An isoleucine on a helix, set among charged neighbours, marks the binding site on the target, a DUF86 domain-containing protein from the Asgard group. The binder is a nanobody, numbered sequentially along its chain. All structures and binding effects described here come from computation, and none has been measured in a laboratory.

Target sequence: MIDQQRLARYKAKMQYIINNLDTAEPLTENPNDIEERALYYCLLTAIESTMDLMAMVIKDKGAIPKGDKTNIEFLKSEGLISSDLAEHLKKCNGLRNVLVHQYNGIDKEIVIESYSDVRETLNEVVNIIGGIIDES

Starting nanobody: ELQLVESGGGLVQAGGSLTVSCAASGDLSSLLMTGWSRQAPGKERELVAEIMIDGETYYADTVKGRFTISRDNAKNTLYLQMNSLKPEDTAMYYCAALRSLTPTRPDTHWGQGTQVTVSG

Modelled complex:
């Protein structure tokens, strides 16, 4: 049973993910230089926060969270996420790594074209984890 | 309404240093992003430095290692310390901010600019 303080932390993290995705959406439309950087930051933050959310679930199930790729595979192996969702999460993590490593050199069109798939993937994770913590 | 006012520009010799400031009429710590862009005559505006709401900083490759962005939240002031200045750094320097994490498009705010001229 997840206590009320832990539940509140889950809900806050989930809202933070959604808020960043919502902020990013209009920034995909003809962004200026300031808006491009904000778009990258919002996506980076949403992806990182989703990885943190998964680590929280793993810990609450009595396991030790590891690196992001390992955590995705763990959730898949436990039947908590589908194979398809796991593959999409790995692609999101790949985009996060590009955003971190090549922040000044990234092609904004790649980021803009990825937005819909990232949003759909992260929303699905939030919905799944929301269901898990509501049943606890 | 958020207002941004730059100051501290001027004439400086190549190799010298200068700090420009941006006073904000509102709380800087709540803004999604604050930063500095510059525009040289006949060139497009370029972002040179930024601070995100969580304090992460980013720099354009052309200024990395020479410029330092910082903010003083108690004074609602953003700074750009510019060292090892080159004639290519000559530009009007604009303070910029993005306000809000709402579903509507974040509001972009610009200052009026402060001129930095690097001679020699």
């Amino acid at each position: 049973m997840i206590d009320q303080q832990r539940l509140a932390r889950y809900k806050a993290k989930m809202q933070y993910i959604i808020n960043n995705l919502d902020t990013a959406e209009p920034l995909t439309e003809n962004p200026n230089d300031i808006e491009e950087r904000a778009l990258y930051y919002c996506l980076l933050t949403a992806i990182e926060s989703t990885m943190d959310l998964m680590a929280m679930v793993i810990k609450d199930k009595g396991a030790i969270p590891k690196g992001d790729k390992t955590n995705i595979e763990f959730l898949k192996s436990e039947g908590l996420i589908s194979s398809d969702l796991a593959e999409h999460l790995k692609k999101c993590n790949g985009l996060r790594n590009v955003l971190v490593h090549q922040y000044n050199g990234i092609d904004k069109e790649i980021v803009i074209e990825s937005y819909s798939d990232v949003r759909e993937t992260l929303n699905e994770v939030v919905n799944i984890i929301g269901g898990i913590i509501d049943e606890s | 309404e958020l207002q941004l006012v730059e100051s501290g520009g001027g004439l400086v010799q190549a190799g010298g240093s200068l700090t420009v400031s941006c006073a904000a009429s509102g709380d800087l710590s709540s803004l999604l992003m604050t930063g500095w862009s510059r525009q040289a005559p006949g060139k497009e505006r370029e972002l040179v430095a930024e601070i995100m709401i969580d304090g992460e900083t980013y720099y354009a490759d052309t200024v990395k290692g020479r410029f330092t962005i910082s903010r003083d939240n108690a004074k609602n002031t953003l700074y750009l310390q510019m060292n090892s200045l080159k004639p290519e750094d000559t530009a009007m320097y604009y303070c910029a901010a993005l306000r809000s994490l709402t579903p509507t498009r974040p509001d972009t705010h610009w200052g009026q600019g402060t001129q930095v001229t690097v001679s020699g």

That isoleucine, Ile34, is surrounded by binder residues Met33, Leu47, Ala96, Leu98 and Trp110. CDR2 meets target Arg37, Tyr41 and Tyr103, while CDR3 reaches Pro26 and Glu35. Each variant is built on and compared with the best design so far, called the template.

## Variant 1: positions 52 and 101

Combining p.Met52Asp in CDR2 with p.Leu101Tyr in CDR3 is predicted to weaken binding. Met52 lies against target Arg37 and Tyr41, whereas the shorter, charged Asp52 keeps only Tyr41. Tyr101 gains contact with target Asn20, but binder Leu98 and Trp110 leave Ile34. Lost nonpolar packing may explain the decline, though neither replacement is tested alone.

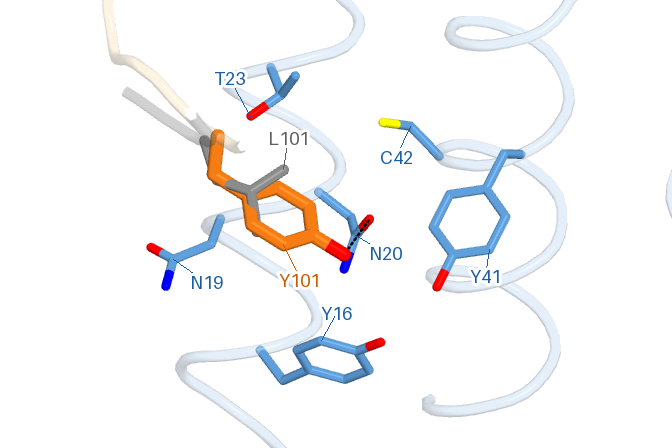
The p.Leu101Tyr site, with the old side chain gray, the new one orange and target residues, including Asn20 and Thr23, blue. Throughout, dashed lines are the polar contacts of just the one model drawn; the text follows the consensus of the predictions, so the two can differ.

## Variant 2: positions 56 and 58

With p.Glu56Arg and p.Tyr58Asn in CDR2, computed binding goes up sharply. Glu56 has no steady partner, but Arg56 forms a salt bridge with target Glu48. Asn58 rests against target Tyr103, as the tyrosine does. The new charge pair is a plausible contributor, although the two effects are not separated here. Both replacements enter the template.

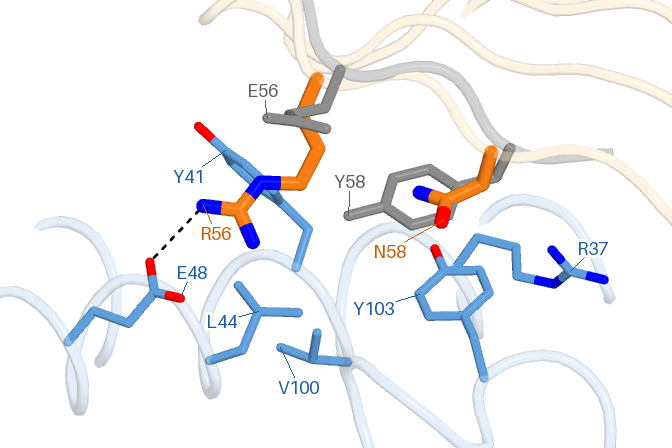
Replacements p.Glu56Arg and p.Tyr58Asn beside target Leu44, Glu48 and Tyr103.

## Variant 3: position 108

The CDR3 replacement p.Thr108Ile scores far below the template. Threonine only grazes target Asn32, Ile34 and Glu35. Isoleucine presses against the latter two, while binder Met33 and Met52 lose their hold on target Arg37. In this template, closer local packing appears to come at a cost elsewhere.

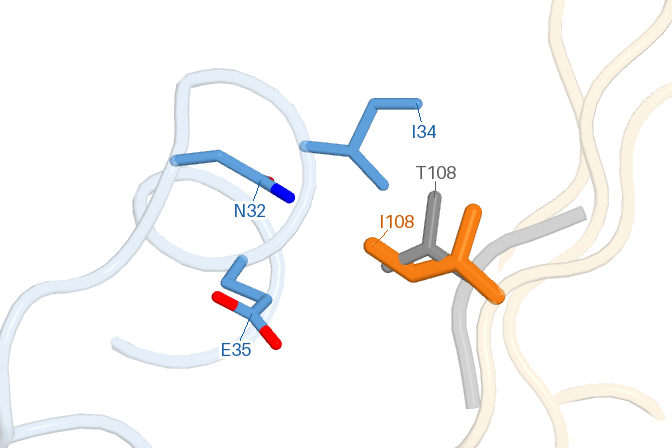
Replacement p.Thr108Ile beside target Asn32, Ile34 and Glu35.

## Variant 4: position 108

At the same position, p.Thr108Gln leaves computed binding about level. The glutamine amide suits the polar rim, hydrogen-bonding to target Asn32 and Glu35 as the side chain lies against Ile34. Binder Glu50, however, loses contact with target Tyr103, and the new bonds may merely replace bonds to water. Thr108 stays.

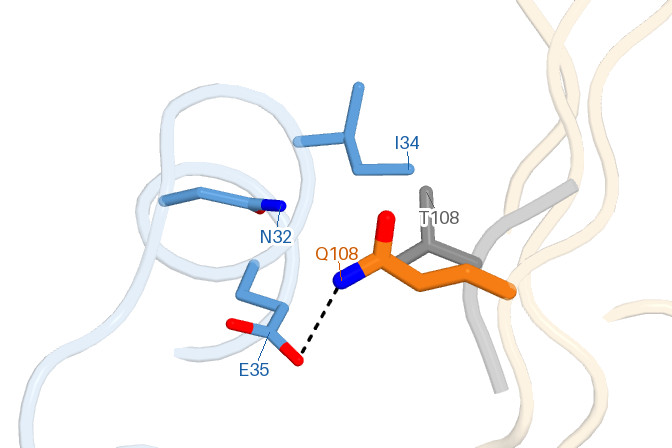
Replacement p.Thr108Gln with target Asn32, Ile34 and Glu35.

## Variant 5: position 56

In CDR2, p.Arg56Tyr is predicted to impair binding. The ring settles against target Tyr41 and Leu44, but the salt bridge to Glu48 disappears, as does the contact of binder Leu32 with target Ala38. Aromatic packing seems an incomplete substitute for a complementary charge.

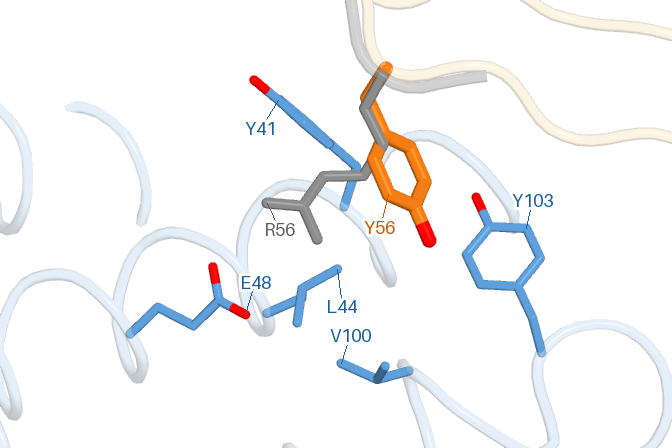
Replacement p.Arg56Tyr near target Tyr41, Leu44 and Glu48.

## Variant 6: position 33

The CDR1 replacement p.Met33Tyr is predicted to strengthen binding and is carried forward. Both side chains touch target Ile34 and Arg37, so the partners alone do not explain the gain. A rigid ring may cover the isoleucine and the arginine's hydrocarbon stem better than flexible methionine.

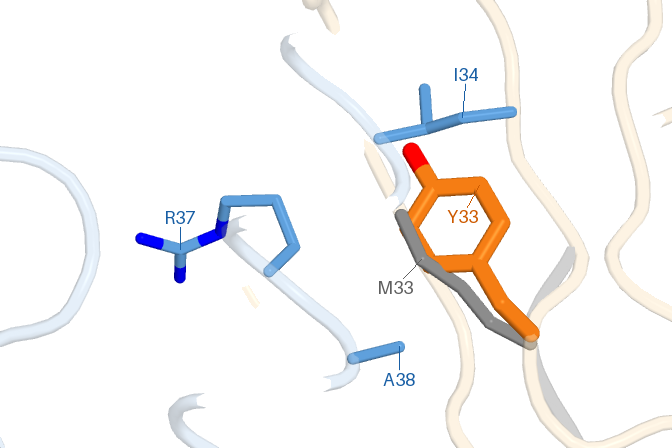
Replacement p.Met33Tyr beside target Ile34, Arg37 and Ala38.

## Variant 7: position 98

Computed binding goes down steeply with p.Leu98His in CDR3. Leu98 sits against target Ile34, and a polar imidazole is probably a poor match for that aliphatic surface. The variant cannot be placed reliably on the target, so its contacts are unknown.

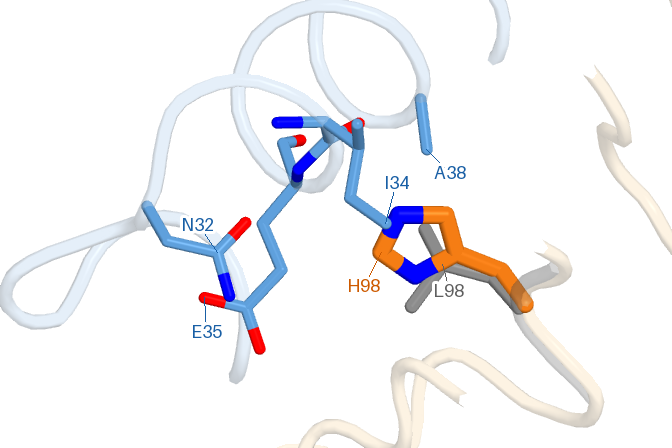
Replacement p.Leu98His laid onto the template's pose, near target Ile34, Glu35 and Ala38.

## Variant 8: positions 52 and 108

Together, p.Met52Phe in CDR2 and p.Thr108Ile in CDR3 score about level with the template and are not retained. Phe52 keeps target Arg37 and Tyr41 and adds Ala38, while binder Leu32 loses Ala38 and Tyr33 loses Arg37. Position 108 now touches target Ile34 with either side chain. The earlier isoleucine penalty is not evident, perhaps owing to Phe52 or to the changed template.

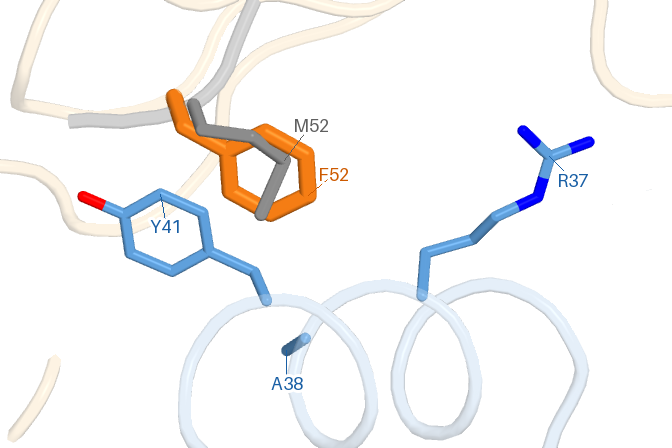
Replacement p.Met52Phe beside target Arg37, Ala38 and Tyr41.

## Variant 9: positions 58 and 100

Pairing p.Asn58Arg in CDR2 with p.Ser100Arg in CDR3 makes little difference to predicted binding. Arg58 keeps target Tyr103 and hydrogen-bonds to the backbone of target Val100, but approaches the positive Arg37. Binder Arg100 packs and hydrogen-bonds with target Thr23, which serine only brushes. Repulsion may offset these gains, and the template stands.

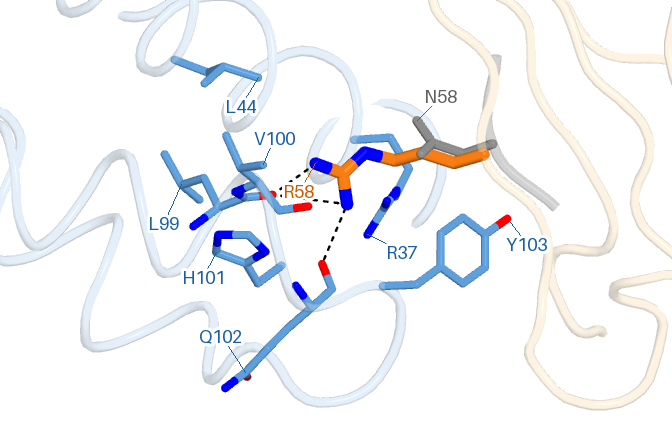
Replacement p.Asn58Arg among target Arg37, Val100 and Tyr103.

## Variant 10: positions 33 and 98

The combination of p.Tyr33Trp in CDR1 and p.Leu98Lys in CDR3 is predicted to impair binding severely. Both original residues cover target Ile34, and Tyr33 also meets Arg37. No dependable arrangement emerges for the variant. Extra bulk, a charge beside the isoleucine, or both could be responsible.

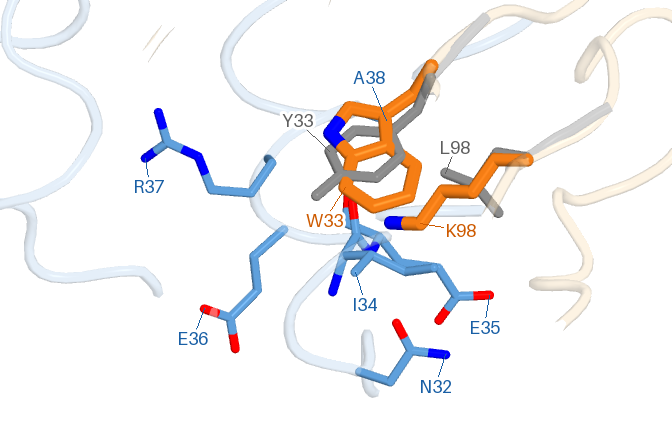
Replacements p.Tyr33Trp and p.Leu98Lys laid onto the template's pose, near target Ile34, Glu35 and Arg37.

## Variant 11: positions 33 and 54

With p.Tyr33Met in CDR1 and p.Asp54Thr in CDR2, the design scores far below the template. Met33 touches target Ile34, Arg37 and Ala38, while binder Leu32 loses Ala38 and Cys42. Thr54 remains against target Tyr41 but lacks aspartate's hydrogen bond to it. Undoing variant 6 probably explains part of the loss, and the missing bond may add to it.

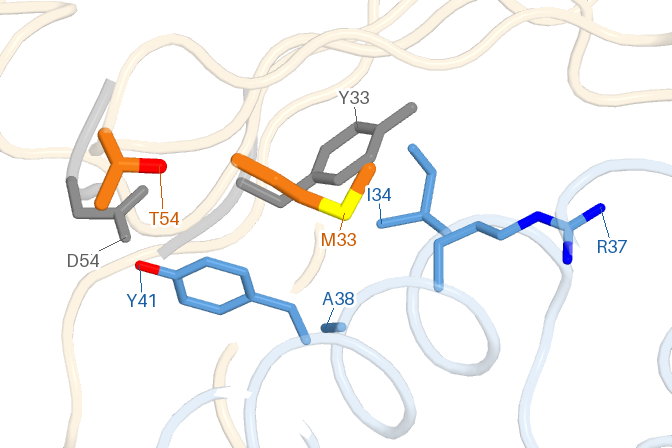
Replacements p.Tyr33Met and p.Asp54Thr with target Ile34, Arg37, Ala38 and Tyr41.

## Variant 12: positions 58 and 102

Computed binding holds steady with p.Asn58Phe in CDR2 and p.Thr102Leu in CDR3. Phe58 preserves the contact with target Tyr103. Leu102 lies against target Asn19, Asp22 and Thr23, where threonine skims only the last two. Such polar partners may offer leucine little reward. Neither replacement is kept.

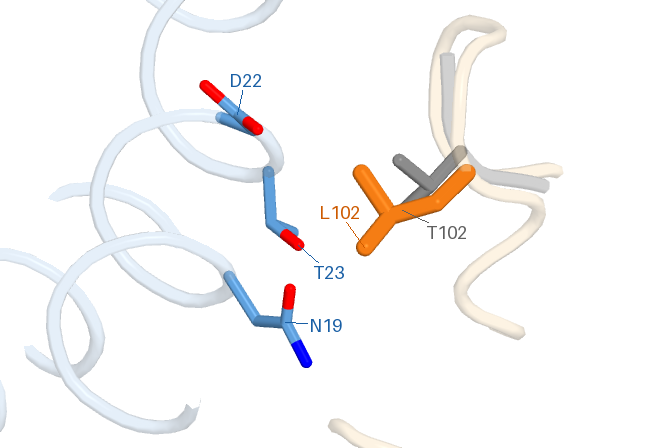
Replacement p.Thr102Leu beside target Asn19, Asp22 and Thr23.

## Variant 13: position 104

The CDR3 replacement p.Thr104Gly scores on a par with the template, which remains unchanged. Threonine has no persistent target contact and glycine scarcely reaches target Pro26, suggesting that this side chain contributes little.

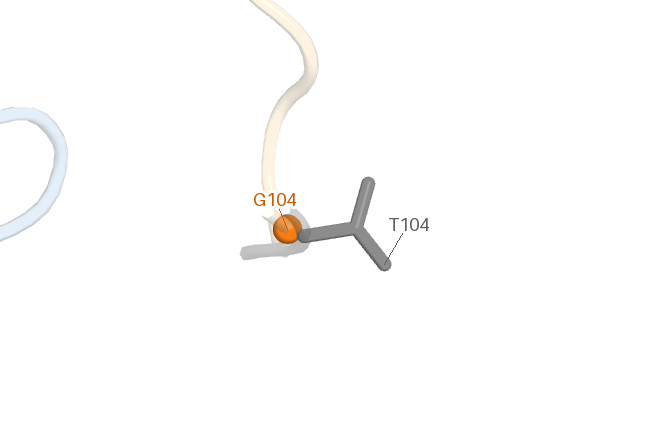
Replacement p.Thr104Gly, with no target residue close enough to be drawn.

## Variant 14: position 98

In CDR3, p.Leu98Ala is predicted to weaken binding greatly. Alanine's methyl group hardly reaches target Ile34, against which leucine packs. Nonpolar character alone therefore seems insufficient without the length to span the gap.

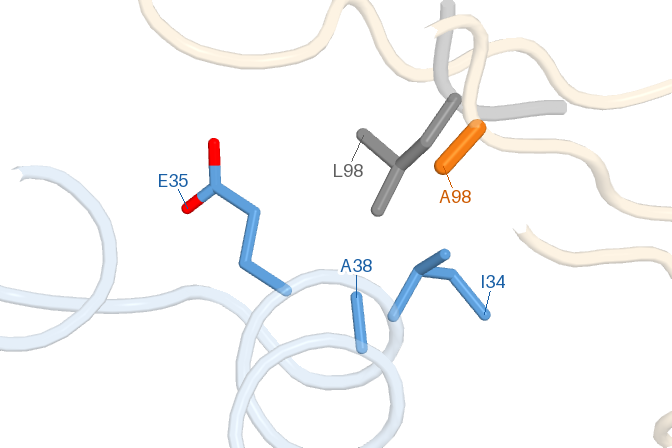
Replacement p.Leu98Ala near target Ile34, Glu35 and Ala38.

## Variant 15: position 98

The variant carrying p.Leu98Asp scores far below the template. Its placement on the target is uncertain, so new contacts cannot be assigned. In leucine's place, a carboxylate would face nonpolar target Ile34 and lie near acidic Glu35, both presumably unfavorable.

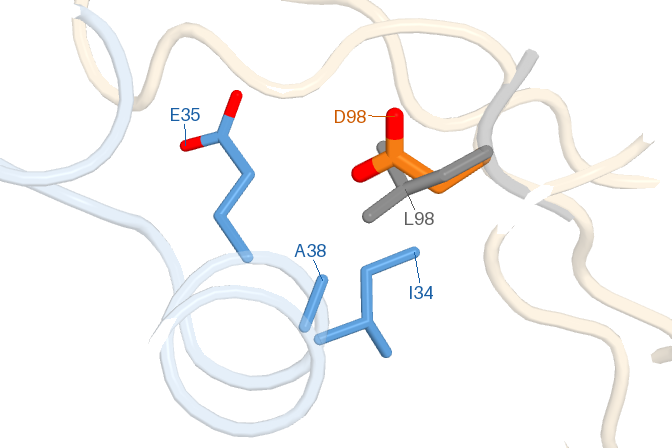
Replacement p.Leu98Asp laid onto the template's pose, near target Ile34, Glu35 and Ala38.

## Variant 16: position 56

With p.Arg56Glu in CDR2, computed binding goes down sharply. Arginine lies along target Leu44 and pairs with Glu48, whereas glutamate merely grazes Tyr41. Binder Arg105 also loses its bonds to target Glu29 and Glu35, although Leu98 and Leu101 gain contacts. This isolated reversal supports the inference that positive charge at position 56 matters in variant 2.

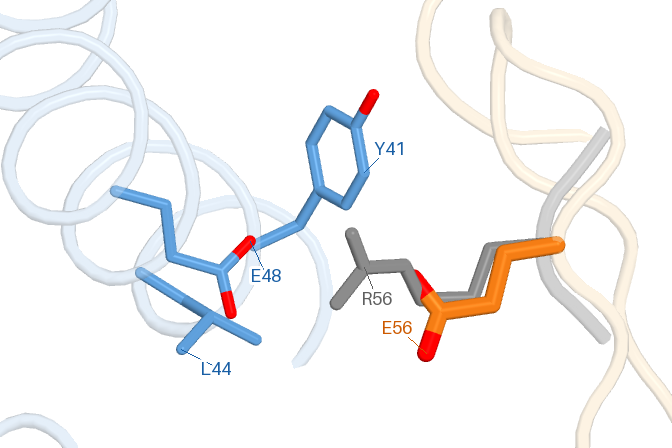
Replacement p.Arg56Glu near target Tyr41, Leu44 and Glu48.

## The final design and the target's preferences

The best design is variant 6, which carries p.Met33Tyr, p.Glu56Arg and p.Tyr58Asn. It scores far above the starting nanobody, and its interface is predicted with confidence.

Final nanobody: ELQLVESGGGLVQAGGSLTVSCAASGDLSSLLYTGWSRQAPGKERELVAEIMIDGRTNYADTVKGRFTISRDNAKNTLYLQMNSLKPEDTAMYYCAALRSLTPTRPDTHWGQGTQVTVSG

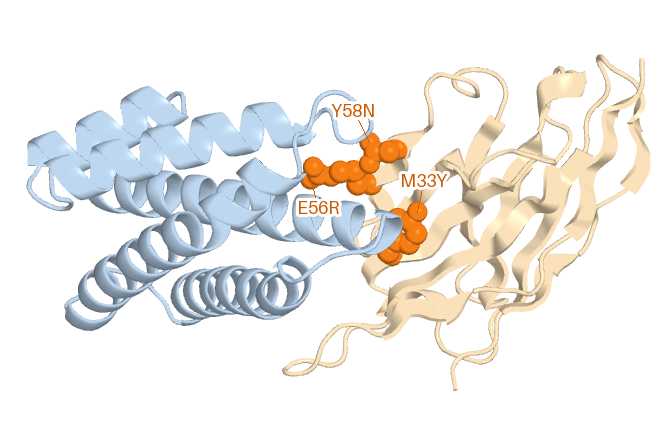
The final complex, target pale blue and binder pale orange, with side chains that differ from the start as orange spheres.

The predictions favor close cover of target Ile34, with tyrosine at binder position 33 and leucine at 98, supported by Ala96, Thr108 and Trp110. They also favor arginine at 56, opposite target Glu48. Around target Tyr41, they are consistent with keeping a sizeable nonpolar residue at 52 and the hydrogen-bonding Asp54, though neither position is changed alone. The modelled salt bridges from binder Glu50 to target Arg37 and from binder Arg105 to target Glu35 are not directly tested.

Binder positions 58, 100, 102 and 104 appear tolerant, and extra contacts there bring no evident gain. The predictions argue against small, polar or charged residues at 98 and against giving up the positive charge at 56, especially for an acid. Position 108 accepts threonine or glutamine, while isoleucine there is a risk that depends on the rest of the interface.